# Fitting a minibinder to an archaeal histidine phosphatase family protein

How can a small protein grip a surface where oily side chains sit among charged ones? Burying the first is favorable, but burying the second is costly unless they find partners. That is the problem facing a 63-residue minibinder on a histidine phosphatase family protein from Archaea. All structures and effects here come from a predictive model, and real binding may differ.

Target sequence: MKVILVRHGETEENSAGIFQGHIHGKLTEQGIDQARKAALRLKNEKIDAIFSSDLARAADTAKEIRHYHRDVPLILTESLREFSMGILTGKKKSEIGPIDWKNKRPEGVESEEQAKKRLRGFIDETYKKYPKSTVVFVSHGGAGRQMLALVQGKRLEEMPELGNASISIFEITEDKKHRIHMINNTGHLR

Starting binder: MTEEEFREAYKDRIKDMSKEEALEKLKALLDLSQAPNQGRFRVVEDAELRVKVLKELIEELES

Predicted structure:
Amino acid sequence: MKVILVRHGETEENSAGIFQGHIHGKLTEQGIDQARKAALRLKNEKIDAIFSSDLARAADTAKEIRHYHRDVPLILTESLREFSMGILTGKKKSEIGPIDWKNKRPEGVESEEQAKKRLRGFIDETYKKYPKSTVVFVSHGGAGRQMLALVQGKRLEEMPELGNASISIFEITEDKKHRIHMINNTGHLR
Amino acid sequence: MTEEEFREAYKDRIKDMSKEEALEKLKALLDLSQAPNQGRFRVVEDAELRVKVLKELIEELES
């Protein structure tokens, strides 16, 4: 299965340095332009389906991509959501002191293990059903980074942070010899 | 999209495939269009017309 992973376009919360988590969010004018540029970059790809986080910032990015792929389904799922940020949701990152994510995780924040379990489950389930398909996953910075870590067998901190509307491309295979073709590419935005 | 536009798009998608490859591709597209995991996924737009066209093309190839 070939996966084209896209992080959603810029939101107001991204520009303000705010923890978004499960906030639906709103694409900025630049975020919409980024989504349209990602759509243009993918217009000639033979895509069989577009899976997206059901959060509006991701779903609206996925709708721009689907503009050139009107013959394929757009499928919304909670499985592609960002990490839940719990009590941090809507707070500025600059105003929060150091966080011990491993030992003193704030209330309602999704752990790395919780995110890994749902994202691995989604990848494995999708692969089992559609092993020869090309699919788009429209997701988020944290969730996208975690998916790339899973595919490479690396820790989350070893993966780059993903740019808004970045494209990453990888293949899921039966022998688990997964191939990475592209990580965090933003060349279409320039 | 019209029924004819869907039909043209799917015929173009399979035009260089073997009958076996084309059937496998169309059956995957059909399953993707019918909400592949009940209650956890929501298909957005055009599901009925897409499903109709895909079923017809599969039947034509199997006949």

Each round makes swaps in the binder and is compared with the baseline, the best design so far.

## The helices and the loop

Q: What happens with leucine 32 to lysine, valine 44 to aspartate and glutamate 45 to phenylalanine?

A: The design ranks far worse, with no reliable pose. In the baseline, Leu32 in helix 2 rests on the target's Asp48, Ala49, Phe51 and Tyr130. In the following loop, Val44 lies against target Leu74 and Leu76, and Glu45 pairs with target Arg66. Putting charges on largely oily surfaces while removing a salt bridge is probably costly.

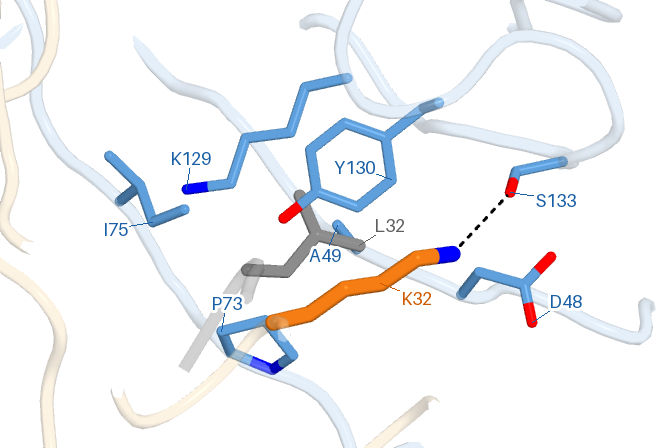
Leucine 32 to lysine near target Ala49 and Tyr130, with the old side chain gray, the new one orange and target residues blue. In every panel, a dashed line is a polar contact in that particular model; the text counts only contacts that most of the models share.

Q: How about arginine 13 to tyrosine with aspartate 46 to serine?

A: Predicted binding is weaker. Arg13, in helix 1, forms salt bridges with the target's Asp48 and Asp71 and hydrogen-bonds to its Ile47 backbone. Tyrosine manages only a hydrogen bond to Asp48, while loop position 46 hardly participates. Small gains elsewhere apparently cannot replace the positive charge.

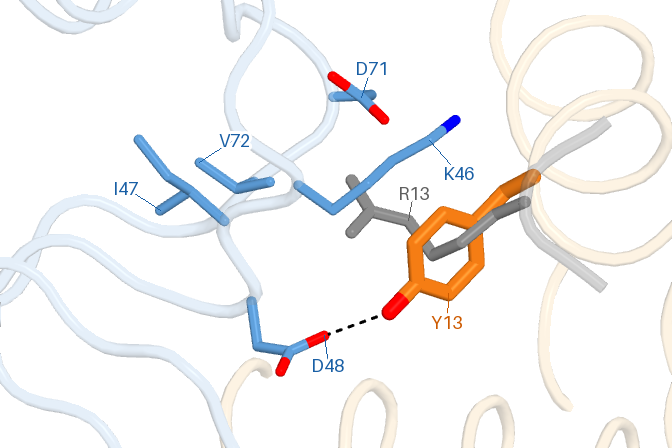
Arginine 13 to tyrosine beside target Asp48 and Asp71.

Q: And tyrosine 10 to asparagine, arginine 13 to tyrosine and arginine 42 to methionine?

A: This ranks much worse, and the model cannot place the binder with confidence. Besides Arg13's charge, helix 1 loses the Tyr10 ring that lies on target Asp71. Arg42 bonds to target Leu76 through its backbone, which methionine could also do, so helix 1 is the likelier problem.

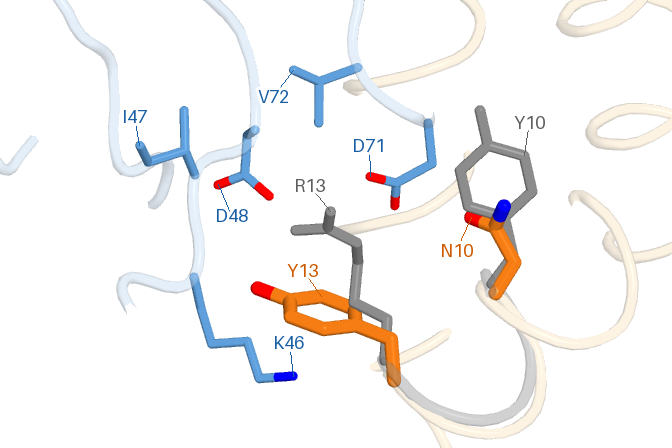
Arginine 13 to tyrosine and tyrosine 10 to asparagine, laid onto the earlier pose near target Asp48 and Asp71.

Q: What do leucine 32 to glutamine and glutamate 45 to proline do?

A: They are expected to hurt badly. No dependable pose emerges, but glutamine would bring a polar group to target Phe51, and proline cannot pair with target Arg66.

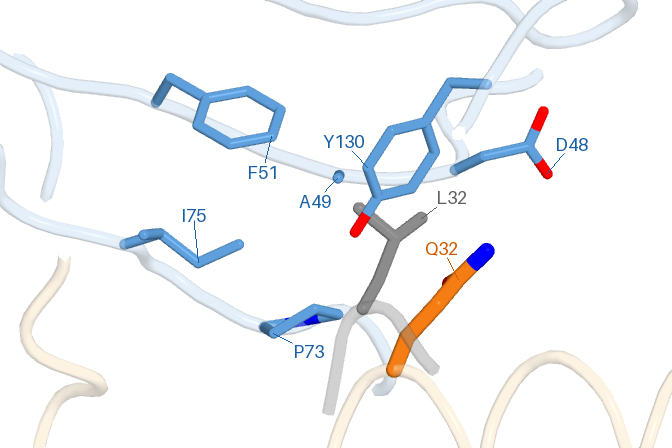
Leucine 32 to glutamine near target Ala49, Phe51 and Tyr130.

Q: What about alanine 9 to lysine and alanine 28 to phenylalanine?

A: The pair ranks worse. Lys9 touches target Asp71, as alanine does, and Phe28 in helix 2 reaches the target's Asp48, Tyr130 and Ser133. However, binder Glu24 loses its salt bridge with target Lys132, and binder Met1 leaves Asp71. The added bulk may displace its neighbors.

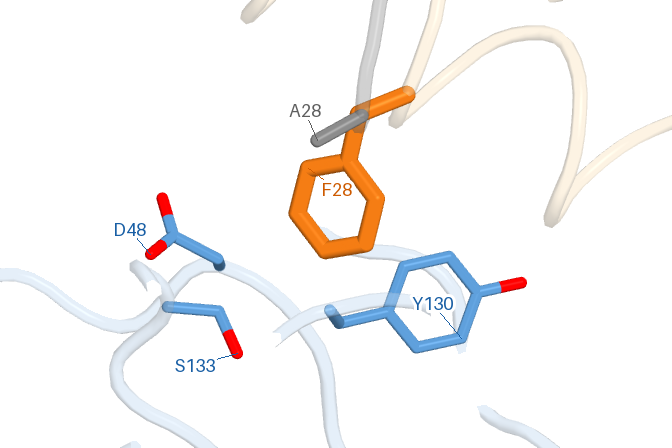
Alanine 28 to phenylalanine beside target Asp48, Tyr130 and Ser133.

Q: How does arginine 13 to tyrosine fare alongside leucine 32 to histidine?

A: Predicted binding is much weaker, and the pose is uncertain. The drop exceeds that in round 2, which shares Tyr13, suggesting that a polar ring suits Leu32's oily site poorly.

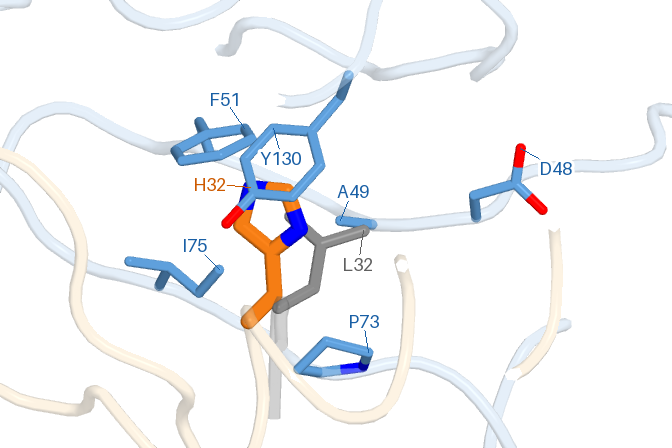
Leucine 32 to histidine, laid onto the earlier pose near target Phe51 and Tyr130.

Q: What follows from leucine 32 to isoleucine, serine 33 to aspartate and glutamate 45 to leucine?

A: The variant ranks far worse and has no trustworthy pose. Isoleucine is still oily but branches near the backbone. Asp33 adds charge near target Pro73, and Leu45 cannot form the salt bridge with target Arg66. Any of these could be responsible.

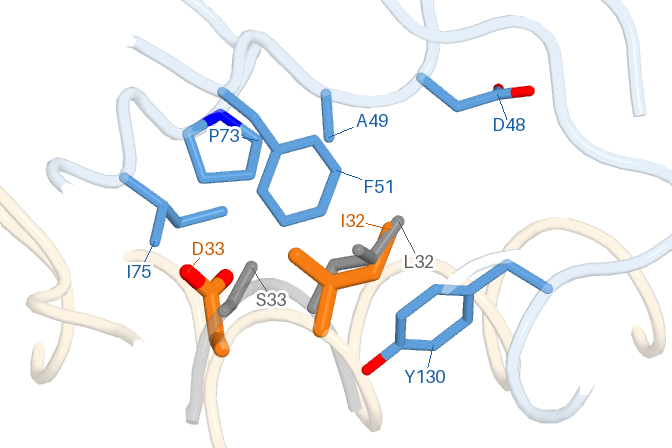
Leucine 32 to isoleucine and serine 33 to aspartate near target Phe51 and Pro73.

## Along the target's strand

Q: What is the effect of proline 36 to arginine and arginine 50 to threonine?

A: Together they are expected to hurt. Arg50, in helix 3, sits near the like-charged target Arg66 but also leans on target Pro73. Threonine gives up both, and Arg36 at the end of helix 2 finds no lasting partner. The lost packing may outweigh the relief from repulsion.

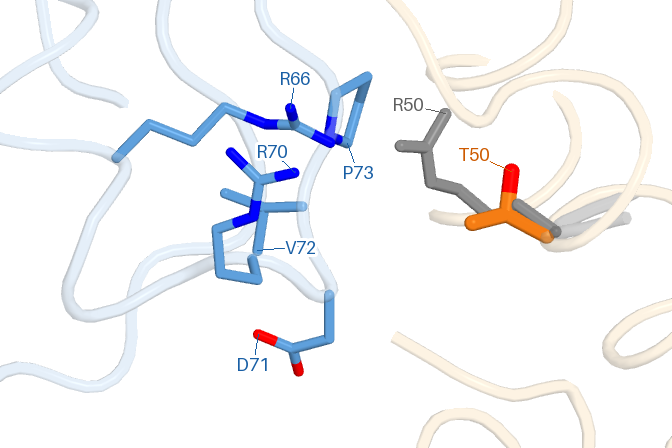
Arginine 50 to threonine near target Arg66 and Pro73.

Q: What about leucine 29 to tyrosine with valine 44 to tryptophan?

A: The ranking falls steeply, with no credible pose. Leu29 in helix 2 already meets target Asp48, and Val44 fits against target Leu74 and Leu76. Large rings may crowd either spot.

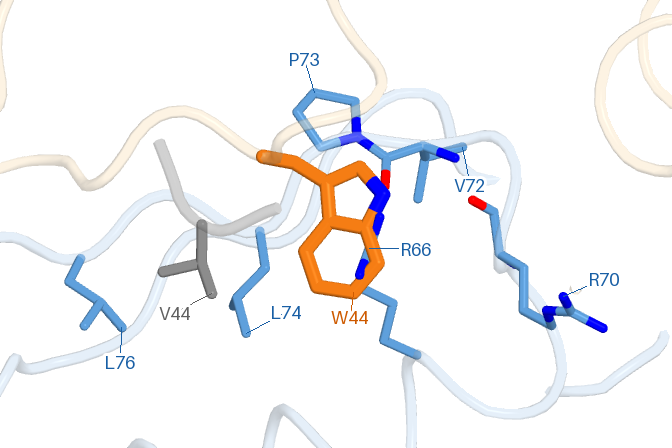
Valine 44 to tryptophan, laid onto the earlier pose by target Leu74 and Leu76.

Q: How do proline 36 to glycine and phenylalanine 41 to tyrosine fare?

A: The design ranks better and becomes the baseline. Tyr41 keeps the loop's ring against the target's Ile75, Thr77 and Phe122, and adds a hydrogen bond to its Glu125. Gly36 makes no steady contact, though binder Ala35 now reaches Ile75. The hydroxyl is a plausible contributor, but it is not tested alone.

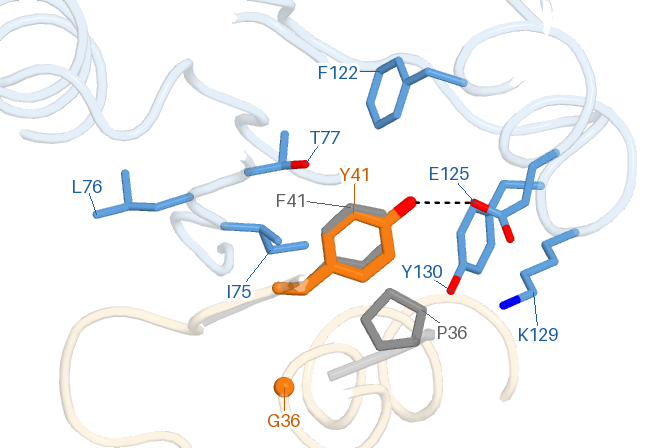
Phenylalanine 41 to tyrosine and proline 36 to glycine near target Ile75, Phe122 and Glu125.

Q: What comes of lysine 25 to asparagine and tyrosine 41 to valine?

A: Predicted binding is far weaker. Valine only grazes the target strand and loses Phe122 and Glu125. In helix 2, Asn25 trades a salt bridge with target Asp48 for a hydrogen bond. A new pairing of binder Arg40 with target Glu78 does not appear to compensate.

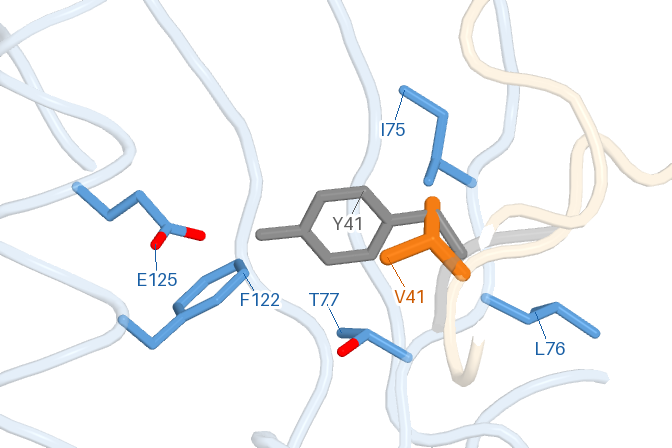
Tyrosine 41 to valine by target Ile75, Thr77 and Glu125.

## Around the target's Phe51

Q: What happens with leucine 32 to phenylalanine, alanine 35 to leucine and valine 44 to proline?

A: These are expected to help, and all carry forward. Phe32 keeps leucine's partners and extends to the target's Ile75, Ser133 and Val135, while Leu35 covers target Phe51 as well as Ile75. Pro44 stays against target Leu74 and Leu76, although proline cannot donate valine's backbone hydrogen bond. Fuller hydrophobic packing seems to outweigh that loss and Tyr41's departure from target Phe122.

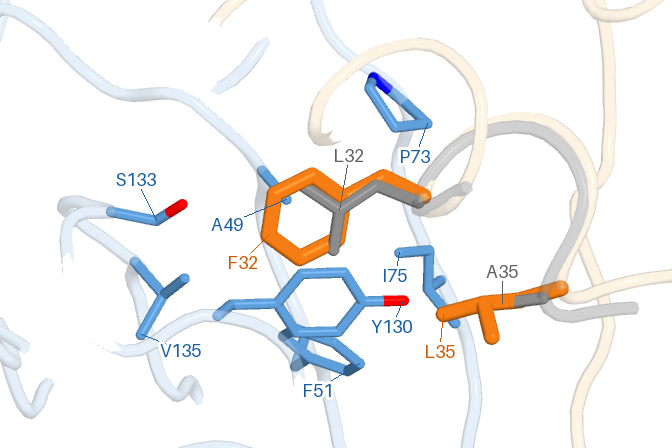
Leucine 32 to phenylalanine and alanine 35 to leucine among target Phe51, Ile75 and Val135.

Q: And aspartate 31 to glutamate with tyrosine 41 to phenylalanine?

A: This ranks worse. The longer Glu31 in helix 2 still touches target Tyr130 but no longer hydrogen-bonds to it. Phe41 regains target Phe122 while losing Phe51 and the bond to Glu125. The result agrees with round 10 in suggesting a role for the hydroxyl, though Glu31 may share the blame.

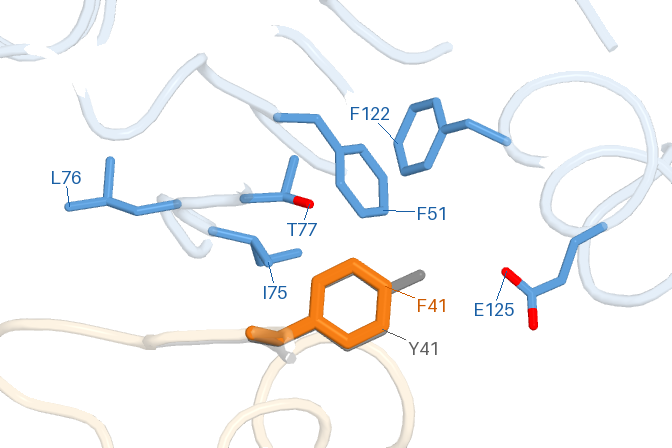
Tyrosine 41 to phenylalanine near target Phe51, Phe122 and Glu125.

## The binder's loops and their neighbors

Q: What do aspartate 16 to serine and aspartate 46 to asparagine do?

A: Predicted binding is stronger, making this the new baseline. Both swaps remove negative charge from loops, but neither position holds a steady target contact before or after. The contacts do not explain the gain.

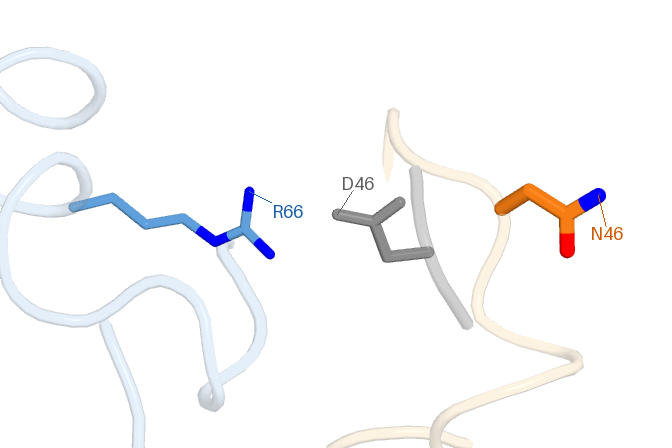
Aspartate 46 to asparagine, shown with target Arg66.

Q: How about phenylalanine 32 to valine and arginine 40 to tyrosine?

A: The design ranks much worse. Val32 retains only the target's Ala49, Phe51 and Tyr130. Position 40 loses its salt bridge to target Glu125, and the loop appears to slip by one residue, with Tyr40 taking Tyr41's site. That substitution apparently cannot offset the thinner packing at position 32.

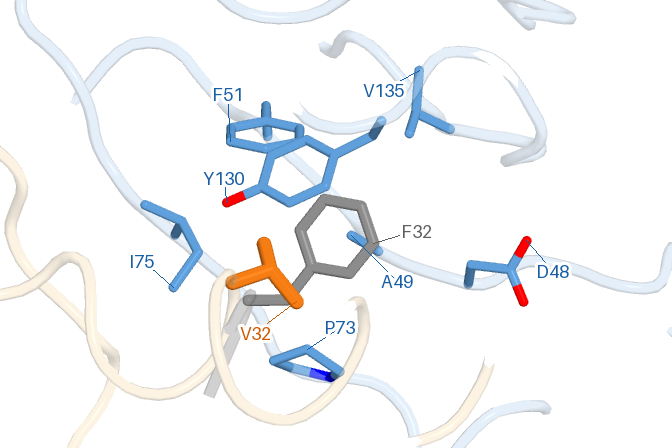
Phenylalanine 32 to valine near target Ala49, Phe51 and Tyr130.

Q: What is the effect of tyrosine 10 to phenylalanine and valine 43 to isoleucine?

A: The pair ranks better and is kept. Phe10 stays on target Asp71 without the hydrogen bond to its backbone. Where valine only brushes the target strand, the longer Ile43 settles onto Pro73 and Ile75, and binder Arg50 gains target Val72. The extra packing probably covers the lost bond.

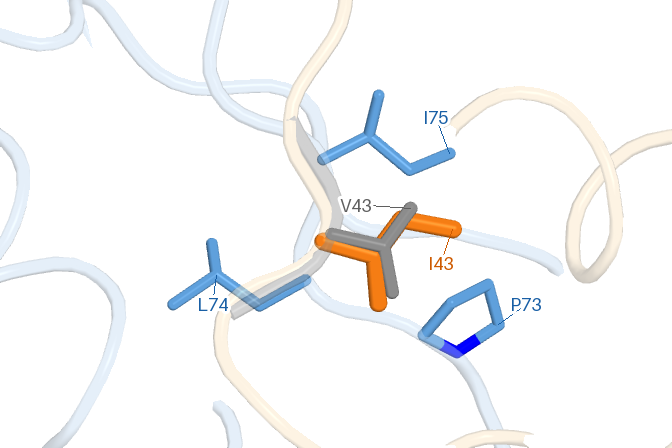
Valine 43 to isoleucine against target Pro73 and Ile75.

## What this target wants

The best design combines the swaps from rounds 10, 12, 14 and 16. It ranks far better than the start and has a confidently predicted interface.

Final binder: MTEEEFREAFKDRIKSMSKEEALEKLKALLDFSQLGNQGRYRIPENAELRVKVLKELIEELES

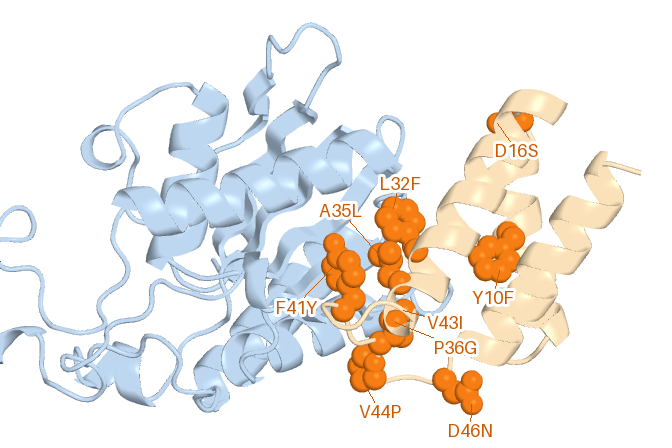
The final complex, with the target pale blue, the binder pale orange and side chains that differ from the start as orange spheres.

Since the swaps come in groups, individual roles remain inferences. The predictions favor hydrophobic coverage around the target's Phe51 and Ile75: a large nonpolar ring at binder position 32, leucine at 35 and isoleucine at 43. Position 41 suits tyrosine, whose hydroxyl reaches target Glu125. Position 44 suits something compact and nonpolar, while the backbone at 42 pairs with target Leu76.

Around that core, the favored designs keep an aromatic ring at binder position 10, Arg13 and Lys25 facing the target's acidic patch, Asp31 on target Tyr130, and Glu24 and Glu45 opposite target Lys132 and Arg66. The predictions argue against polar or beta-branched side chains at 32, a small one at 41, bulky rings at 28, 29 or 44, and giving up those salt bridges.